The target was 6-phospho-beta-glucosidase from Bacillaceae.

Target sequence: MEVDFMKKAYGILYEIENLLRYSIEDTMSKEYGNDWFLKAPLTMKYQLYKKSFSSFYYHELISLIKGYPCFTTKFNSSAIIQLQETIPIRNKIAHCKALTQEEYDKLEVAHYATKMSVLSEVIIKLKNKMVYI

Starting nanobody, numbered sequentially along the chain: QVQLQESGGGLVQAGGSLRLSCAASGSGFSKKTLGWYRQAPGKQREFVAISSRTYTTAAGSVKGRFTISRDNAKNTVYLQMNSLEPEDTAVYYCNVLEGFDIYWGQGTQVTVSA

This is the structural model for those sequences.
């Protein structure tokens, strides 16, 4: 029971992080080009990153999304707050600590918000294509 | 696979109220995360409210006016919409998180006239 609960929690976290990485790569490359990891902070007059994007921690992915205006049409303020609430939950999972039901539910809400922010238009179009005349 | 059926949309004057319903098929409803999104003409889909087992939240723009609730015996989630404004005009979609996938209803039109 607790093992199955935590296996599901890990799976949710895994998908959230990978959806964030996908969205960052897709959005930033469209806005700043293929060299966005260098060009984006230069354009914004931010400090240059001192590590590769693949080395970013979970909280750094969230901070990146919050720090660049090109994400404001994809991630609304509710989605950002919901993601930020998962940072301590992610740390519990990473340290093999069990979640409370409330922590698990917050993780599910953030998962939902992430999918809606990254995939919502594609999902709607697929559903609507089921019925064509 | 889960099926969702929305009802309760329609035309209402500003200041009025509507209650949307979304009936879900399948087992385990009481443990599922269900929500409402809306899409106005020419706008992106917007989060409205979500209910999980122990947690509910609503978008800041509708907080205090809209309330999400559920009836586990009827496998139904509700959106009570009060103090409606013309900017609430949209297609309202029910959805459910099932495993790692989100399933959507067909939507119900809500139109708020001045």
């Amino acid at each position: 029971m607790e093992v199955d609960f935590m296996k599901k929690a890990y799976g949710i976290l895994y998908e959230i992080e990978n959806l964030l990485r996908y969205s960052i790569e897709d959005t930033m490359s469209k806005e700043y080009g293929n060299d966005w990891f260098l060009k984006a902070p230069l354009t914004m007059k931010y400090q240059l990153y001192k590590k590769s994007f693949s080395s970013f921690y979970y909280h750094e992915l969230i901070s990146l999304i919050k720090g660049y205006p090109c994400f404001t049409t994809k991630f609304n303020s509710s989605a950002i707050i919901q993601l930020q609430e998962t940072i301590p939950i992610r740390n519990k999972i990473a340290h093999c600590k069990a979640l409370t039901q409330e922590e698990y539910d917050k993780l599910e809400v953030a998962h939902y918000a992430t999918k809606m922010s990254v995939l919502s238009e594609v999902i709607i179009k697929l559903k609507n294509k089921m019925v064509y005349i | 696979q889960v099926q969702l059926q929305e009802s309760g949309g329609g035309l209402v004057q500003a200041g009025g109220s509507l209650r949307l319903s979304c009936a879900a098929s399948g087992s385990g409803f009481s443990k599922k995360t269900l929500g409402w999104y809306r899409q106005a003409p020419g706008k992106q889909r917007e989060f409205v409210a979500i209910s999980s087992r122990t947690y509910t939240t609503a978008a800041g723009s509708v907080k205090g006016r809209f309330t999400i609730s559920r009836d586990n015996a009827k496998n139904t989630v509700y959106l009570q919409m009060n103090s409606l404004e013309p900017e609430d005009t949209a297609v309202y979609y029910c959805n459910v998180l099932e495993g790692f996938d989100i399933y959507w209803g067909q939507g119900t039109q809500v139109t708020v006239s001045a």

All structures and binding outcomes below were computational predictions, and none was measured.

The first step put serine in place of the binder's Arg53, a CDR2 residue that lay against target Gln101. The binder carrying this change was predicted to roughly match the incumbent, the best design so far, and was set aside. Ser53 made backbone and side-chain hydrogen bonds with target Asp105, which may have offset the lost contact.

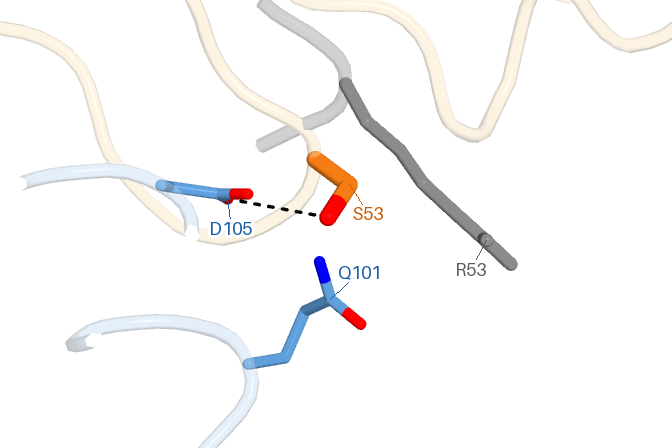
Serine (orange) in place of Arg53 (gray), with target Gln101 and Asp105 (blue). These views use one predicted model apiece and draw its polar contacts as dashes; only those that persist from model to model count as bonds in the text.

Next came asparagine in place of CDR2's Thr54, whose backbone and side chain hydrogen-bonded to target Asp105. Predicted binding was about unchanged, and threonine stayed. Asn54 only grazed Asp105, but binder Arg53 gained a salt bridge to that aspartate, perhaps in compensation.

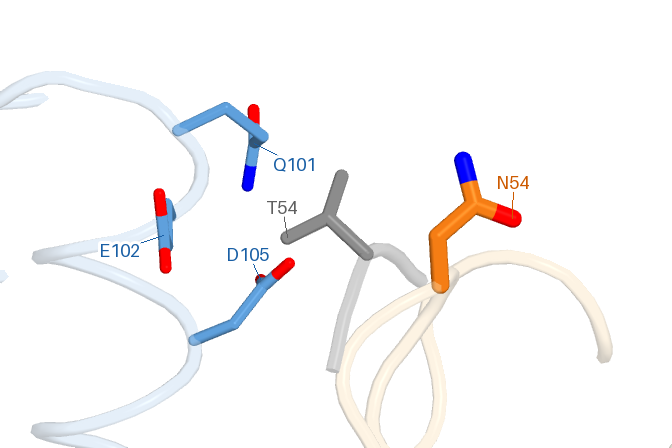
Asparagine in place of Thr54, with target Gln101, Glu102 and Asp105.

The third step put tyrosine in place of Gly35, a CDR1 residue that scarcely reached target Tyr112. This binder was a weaker predicted hit than the incumbent and was dropped. It could not be placed reliably on the target, so crowding by the large ring remained only a conjecture.

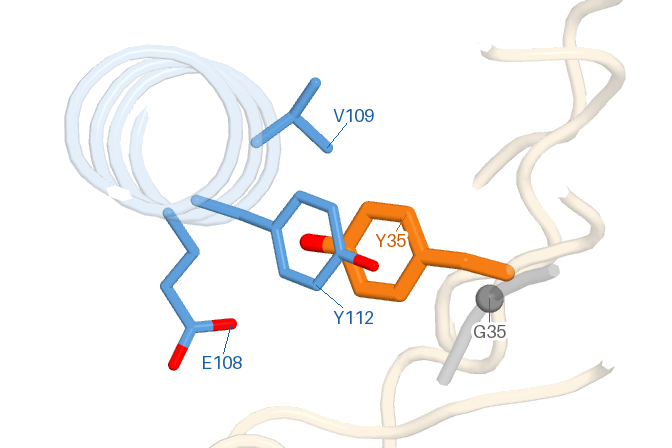
Tyrosine in place of Gly35, with target Glu108, Val109 and Tyr112.

Also in CDR1, valine was tried in place of Thr33, which hydrogen-bonded to target Glu108. The resulting binder outperformed the incumbent in predicted binding and replaced it. Val33 packed against target Glu108 and Tyr112, and binder Leu97 gained target His111, although two contacts elsewhere lapsed. Valine has a methyl group where threonine has a hydroxyl, so nonpolar packing beside the aromatic ring was probably worth more than the hydrogen bond.

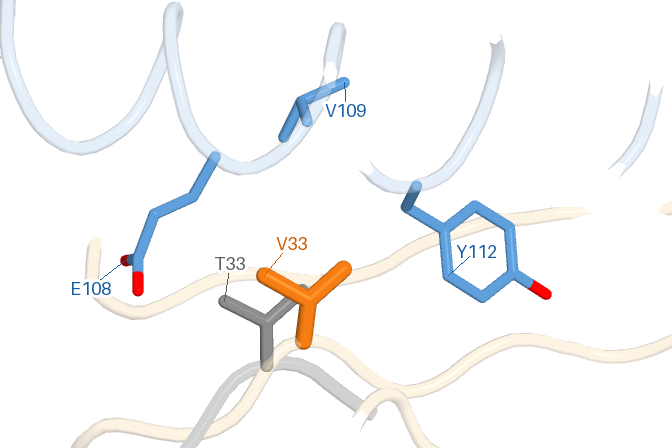
Valine in place of Thr33, with target Glu108, Val109 and Tyr112.

The fifth step put phenylalanine in place of CDR3's Leu97, which now touched target His111, Tyr112 and Lys115. The prediction was that this weakened binding, so leucine remained. Phe97 met target Glu108, Val109 and Tyr112, and the whole binder shifted, suggesting that the ring did not fit the existing arrangement.

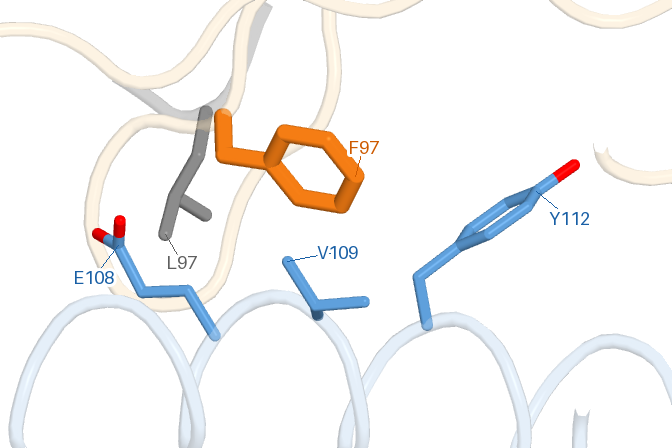
Phenylalanine in place of Leu97, with the old binder overlaid on the new pose beside target Glu108, Val109 and Tyr112.

Asparagine then went in place of Ala59, a CDR2 residue in marginal contact with target Ser78. This binder was computed to be a hit comparable to the incumbent and was not kept. Asn59 hardly engaged Ser78 either. Elsewhere, added packing by binder Tyr93 and Phe100 may have balanced the loss of Thr54's backbone hydrogen bond.

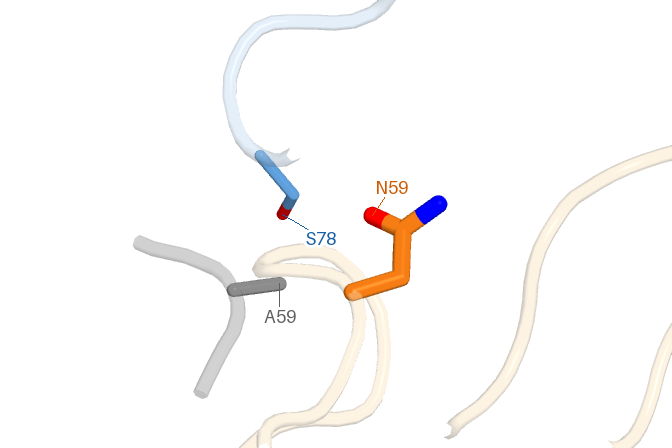
Asparagine in place of Ala59, with target Ser78.

The seventh step put asparagine in place of binder Arg53, which in the incumbent both touched and hydrogen-bonded to target Gln101. The variant was predicted to underperform the incumbent and was discarded. Asn53 only brushed target Gln101 and Asp105. It apparently surrendered arginine's contacts without the substitute bonds that serine had found.

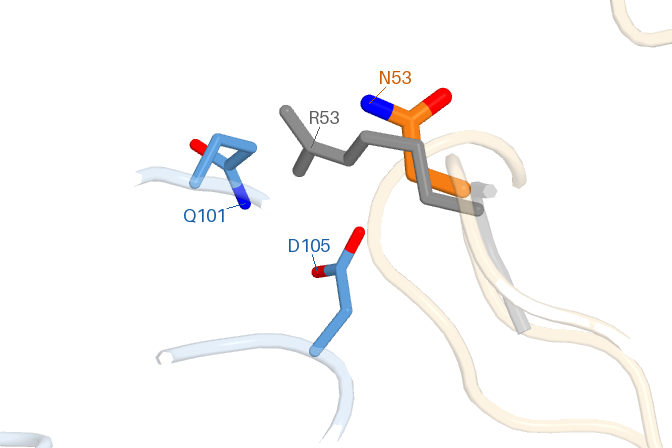
Asparagine in place of Arg53, with target Gln101 and Asp105.

Serine was next tried in place of CDR1's Lys31, which just reached target Glu108. The change left modelled binding much as it was, and lysine stayed. Ser31 was similarly detached, suggesting that this position contributed little.

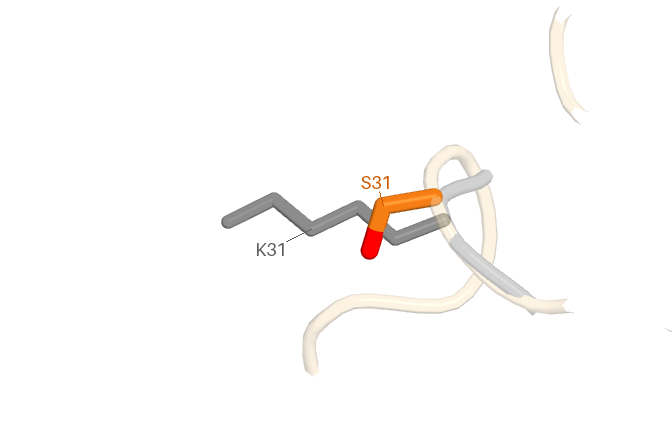
Serine in place of Lys31, with no target residue near enough to draw.

The ninth step put tryptophan in place of CDR3's Phe100, which rested on target Glu15 and made a backbone hydrogen bond to Lys115. This binder was a stronger predicted hit and became the incumbent. Trp100 contacted target Glu15, Leu19, Lys115, Leu126, Lys127, Met130 and Tyr132, and hydrogen-bonded to the last. The broad indole ring, with its NH donor, probably suited this largely hydrophobic patch. Binder Tyr55 and Gly99 also gained hydrogen bonds, to target Glu85 and Lys115 respectively.

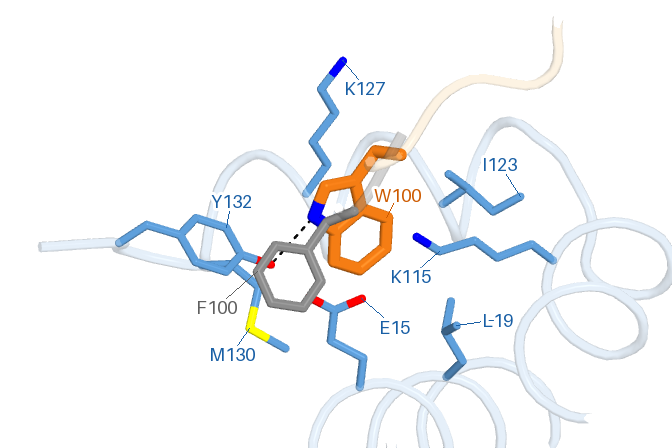
Tryptophan in place of Phe100, with target Glu15, Leu19, Lys115, Ile123, Lys127, Met130 and Tyr132.

Methionine followed in place of the adjacent Gly99, which made that backbone hydrogen bond to target Lys115. The binder carrying it fell short of the incumbent in computed binding and was dropped. Met99 merely skimmed target His111, while binder Trp100 traded target Leu19, Lys115 and Leu126 for Gly11, Ile12 and His111. Glycine's backbone freedom may have been needed to seat the tryptophan.

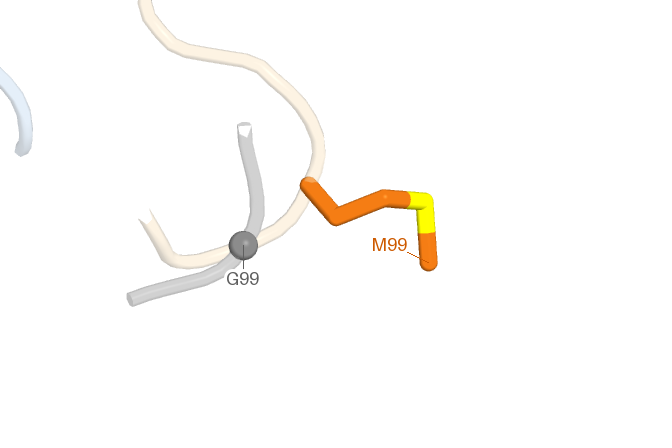
Methionine in place of Gly99, with no target residue near enough to draw.

The eleventh step put tyrosine in place of binder Trp100, which spanned the target patch around Leu19, Met130 and Tyr132. The change was expected to weaken binding, so tryptophan was retained. Tyr100 touched target Gly11, Glu15 and His111, with a backbone hydrogen bond to Lys115, much like the starting phenylalanine. A single ring, even with a hydroxyl, seemed unable to replace the indole.

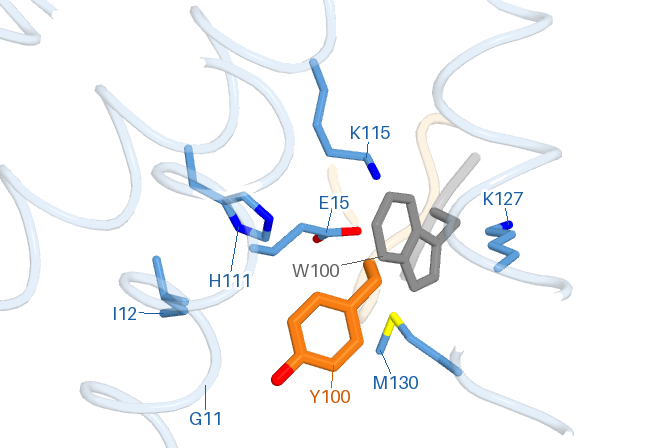
Tyrosine in place of Trp100, with target Gly11, Ile12, Glu15, His111, Lys115, Lys127 and Met130.

Back in CDR2, alanine went in place of Ser52, which sat against target Asp105. This binder was modelled as a stronger hit and took over as the incumbent. Ala52 kept the contact, while binder Tyr55 gained packing and a backbone hydrogen bond with the same aspartate. Removing a hydroxyl that made no hydrogen bond to the target may have eased burial and let the loop settle.

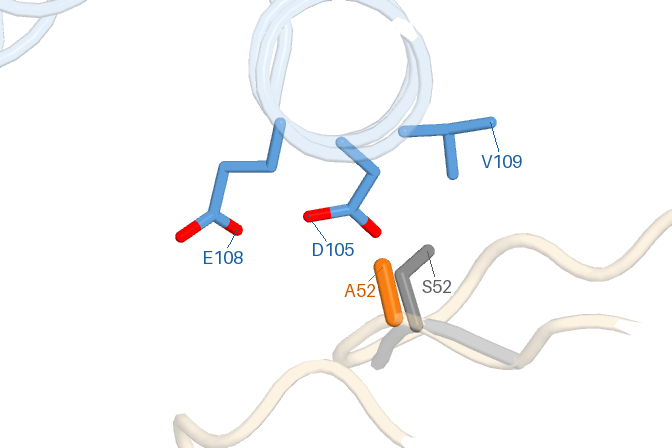
Alanine in place of Ser52, with target Asp105, Glu108 and Val109.

The thirteenth step put isoleucine in place of binder Val33, which lay against target Glu108 and Tyr112. The variant was predicted to underperform the incumbent by a wide margin and was rejected. Ile33 kept both contacts and added target Val109, while binder Trp100 exchanged its hydrogen bond to target Tyr132 for a backbone one to Lys115. These differences did not readily explain so large a loss, although the extra carbon may have overfilled a tight site.

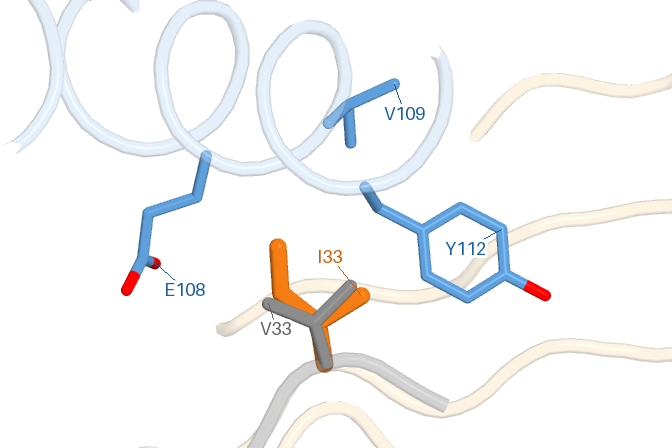
Isoleucine in place of Val33, with target Glu108, Val109 and Tyr112.

Phenylalanine was then tried again in place of Leu97, now in a binder bearing Trp100 and Ala52. The leucine still touched target His111, Tyr112 and Lys115. The prediction was that binding stayed about the same, and leucine was kept. Phe97 contacted target Tyr112, Lys115 and Met116 without the earlier shift. The intervening changes may have steadied the binder enough to tolerate the ring.

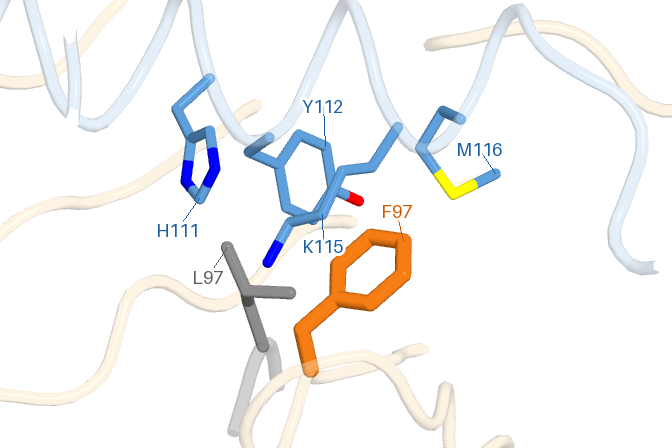
Phenylalanine in place of Leu97, with target His111, Tyr112, Lys115 and Met116.

The fifteenth step put leucine in place of CDR2's Ile50, which pressed against target Val109 and Tyr112. This binder was a weaker predicted hit than the incumbent, so isoleucine stayed. Leu50 touched the same pair, but binder Tyr55 lost its packing and backbone hydrogen bond with target Asp105. Moving the side chain's branch point plausibly disturbed the loop.

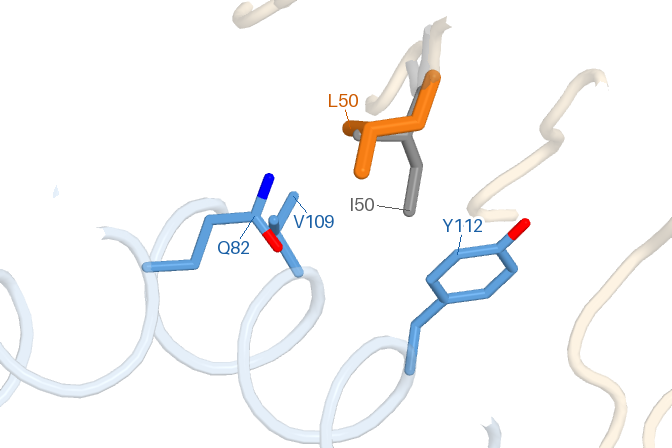
Leucine in place of Ile50, with target Gln82, Val109 and Tyr112.

The best design overall had valine in place of Thr33, alanine in place of Ser52 and tryptophan in place of Phe100. It was predicted to bind far better than the starting nanobody, through a confidently modelled interface.

Final sequence: QVQLQESGGGLVQAGGSLRLSCAASGSGFSKKVLGWYRQAPGKQREFVAISARTYTTAAGSVKGRFTISRDNAKNTVYLQMNSLEPEDTAVYYCNVLEGWDIYWGQGTQVTVSA

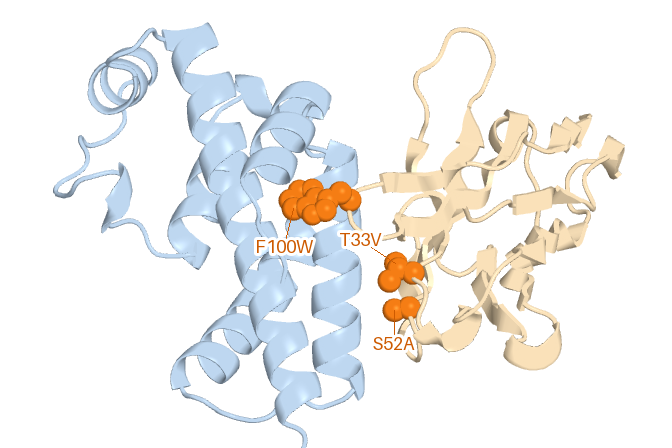
The final complex, with the target pale blue, the binder pale orange and the changed side chains as orange spheres.

The predictions favored a closely fitted, mostly nonpolar surface around target Val109, Tyr112 and Met116. The binder supplied it through Val33, Ile50, Leu97 and Ile102 and the framework aromatics Tyr37 and Trp104, with Asn95 hydrogen-bonding to target Tyr112. In CDR2 they favored a small nonpolar Ala52, with Thr54 and Tyr55 hydrogen-bonding to target Asp105. In CDR3 they favored a flexible Gly99 followed by Trp100, which reached target Leu19, Leu126, Met130 and Tyr132, while binder Asp101 formed a salt bridge with target Lys127.

They disfavored isoleucine at binder position 33 most strongly, and also tyrosine at 35, leucine at 50, asparagine at 53, methionine at 99 and a single ring at 100. Added bulk improved predicted binding only at position 100, whereas around target Tyr112 exact shape appeared to matter more than extra surface.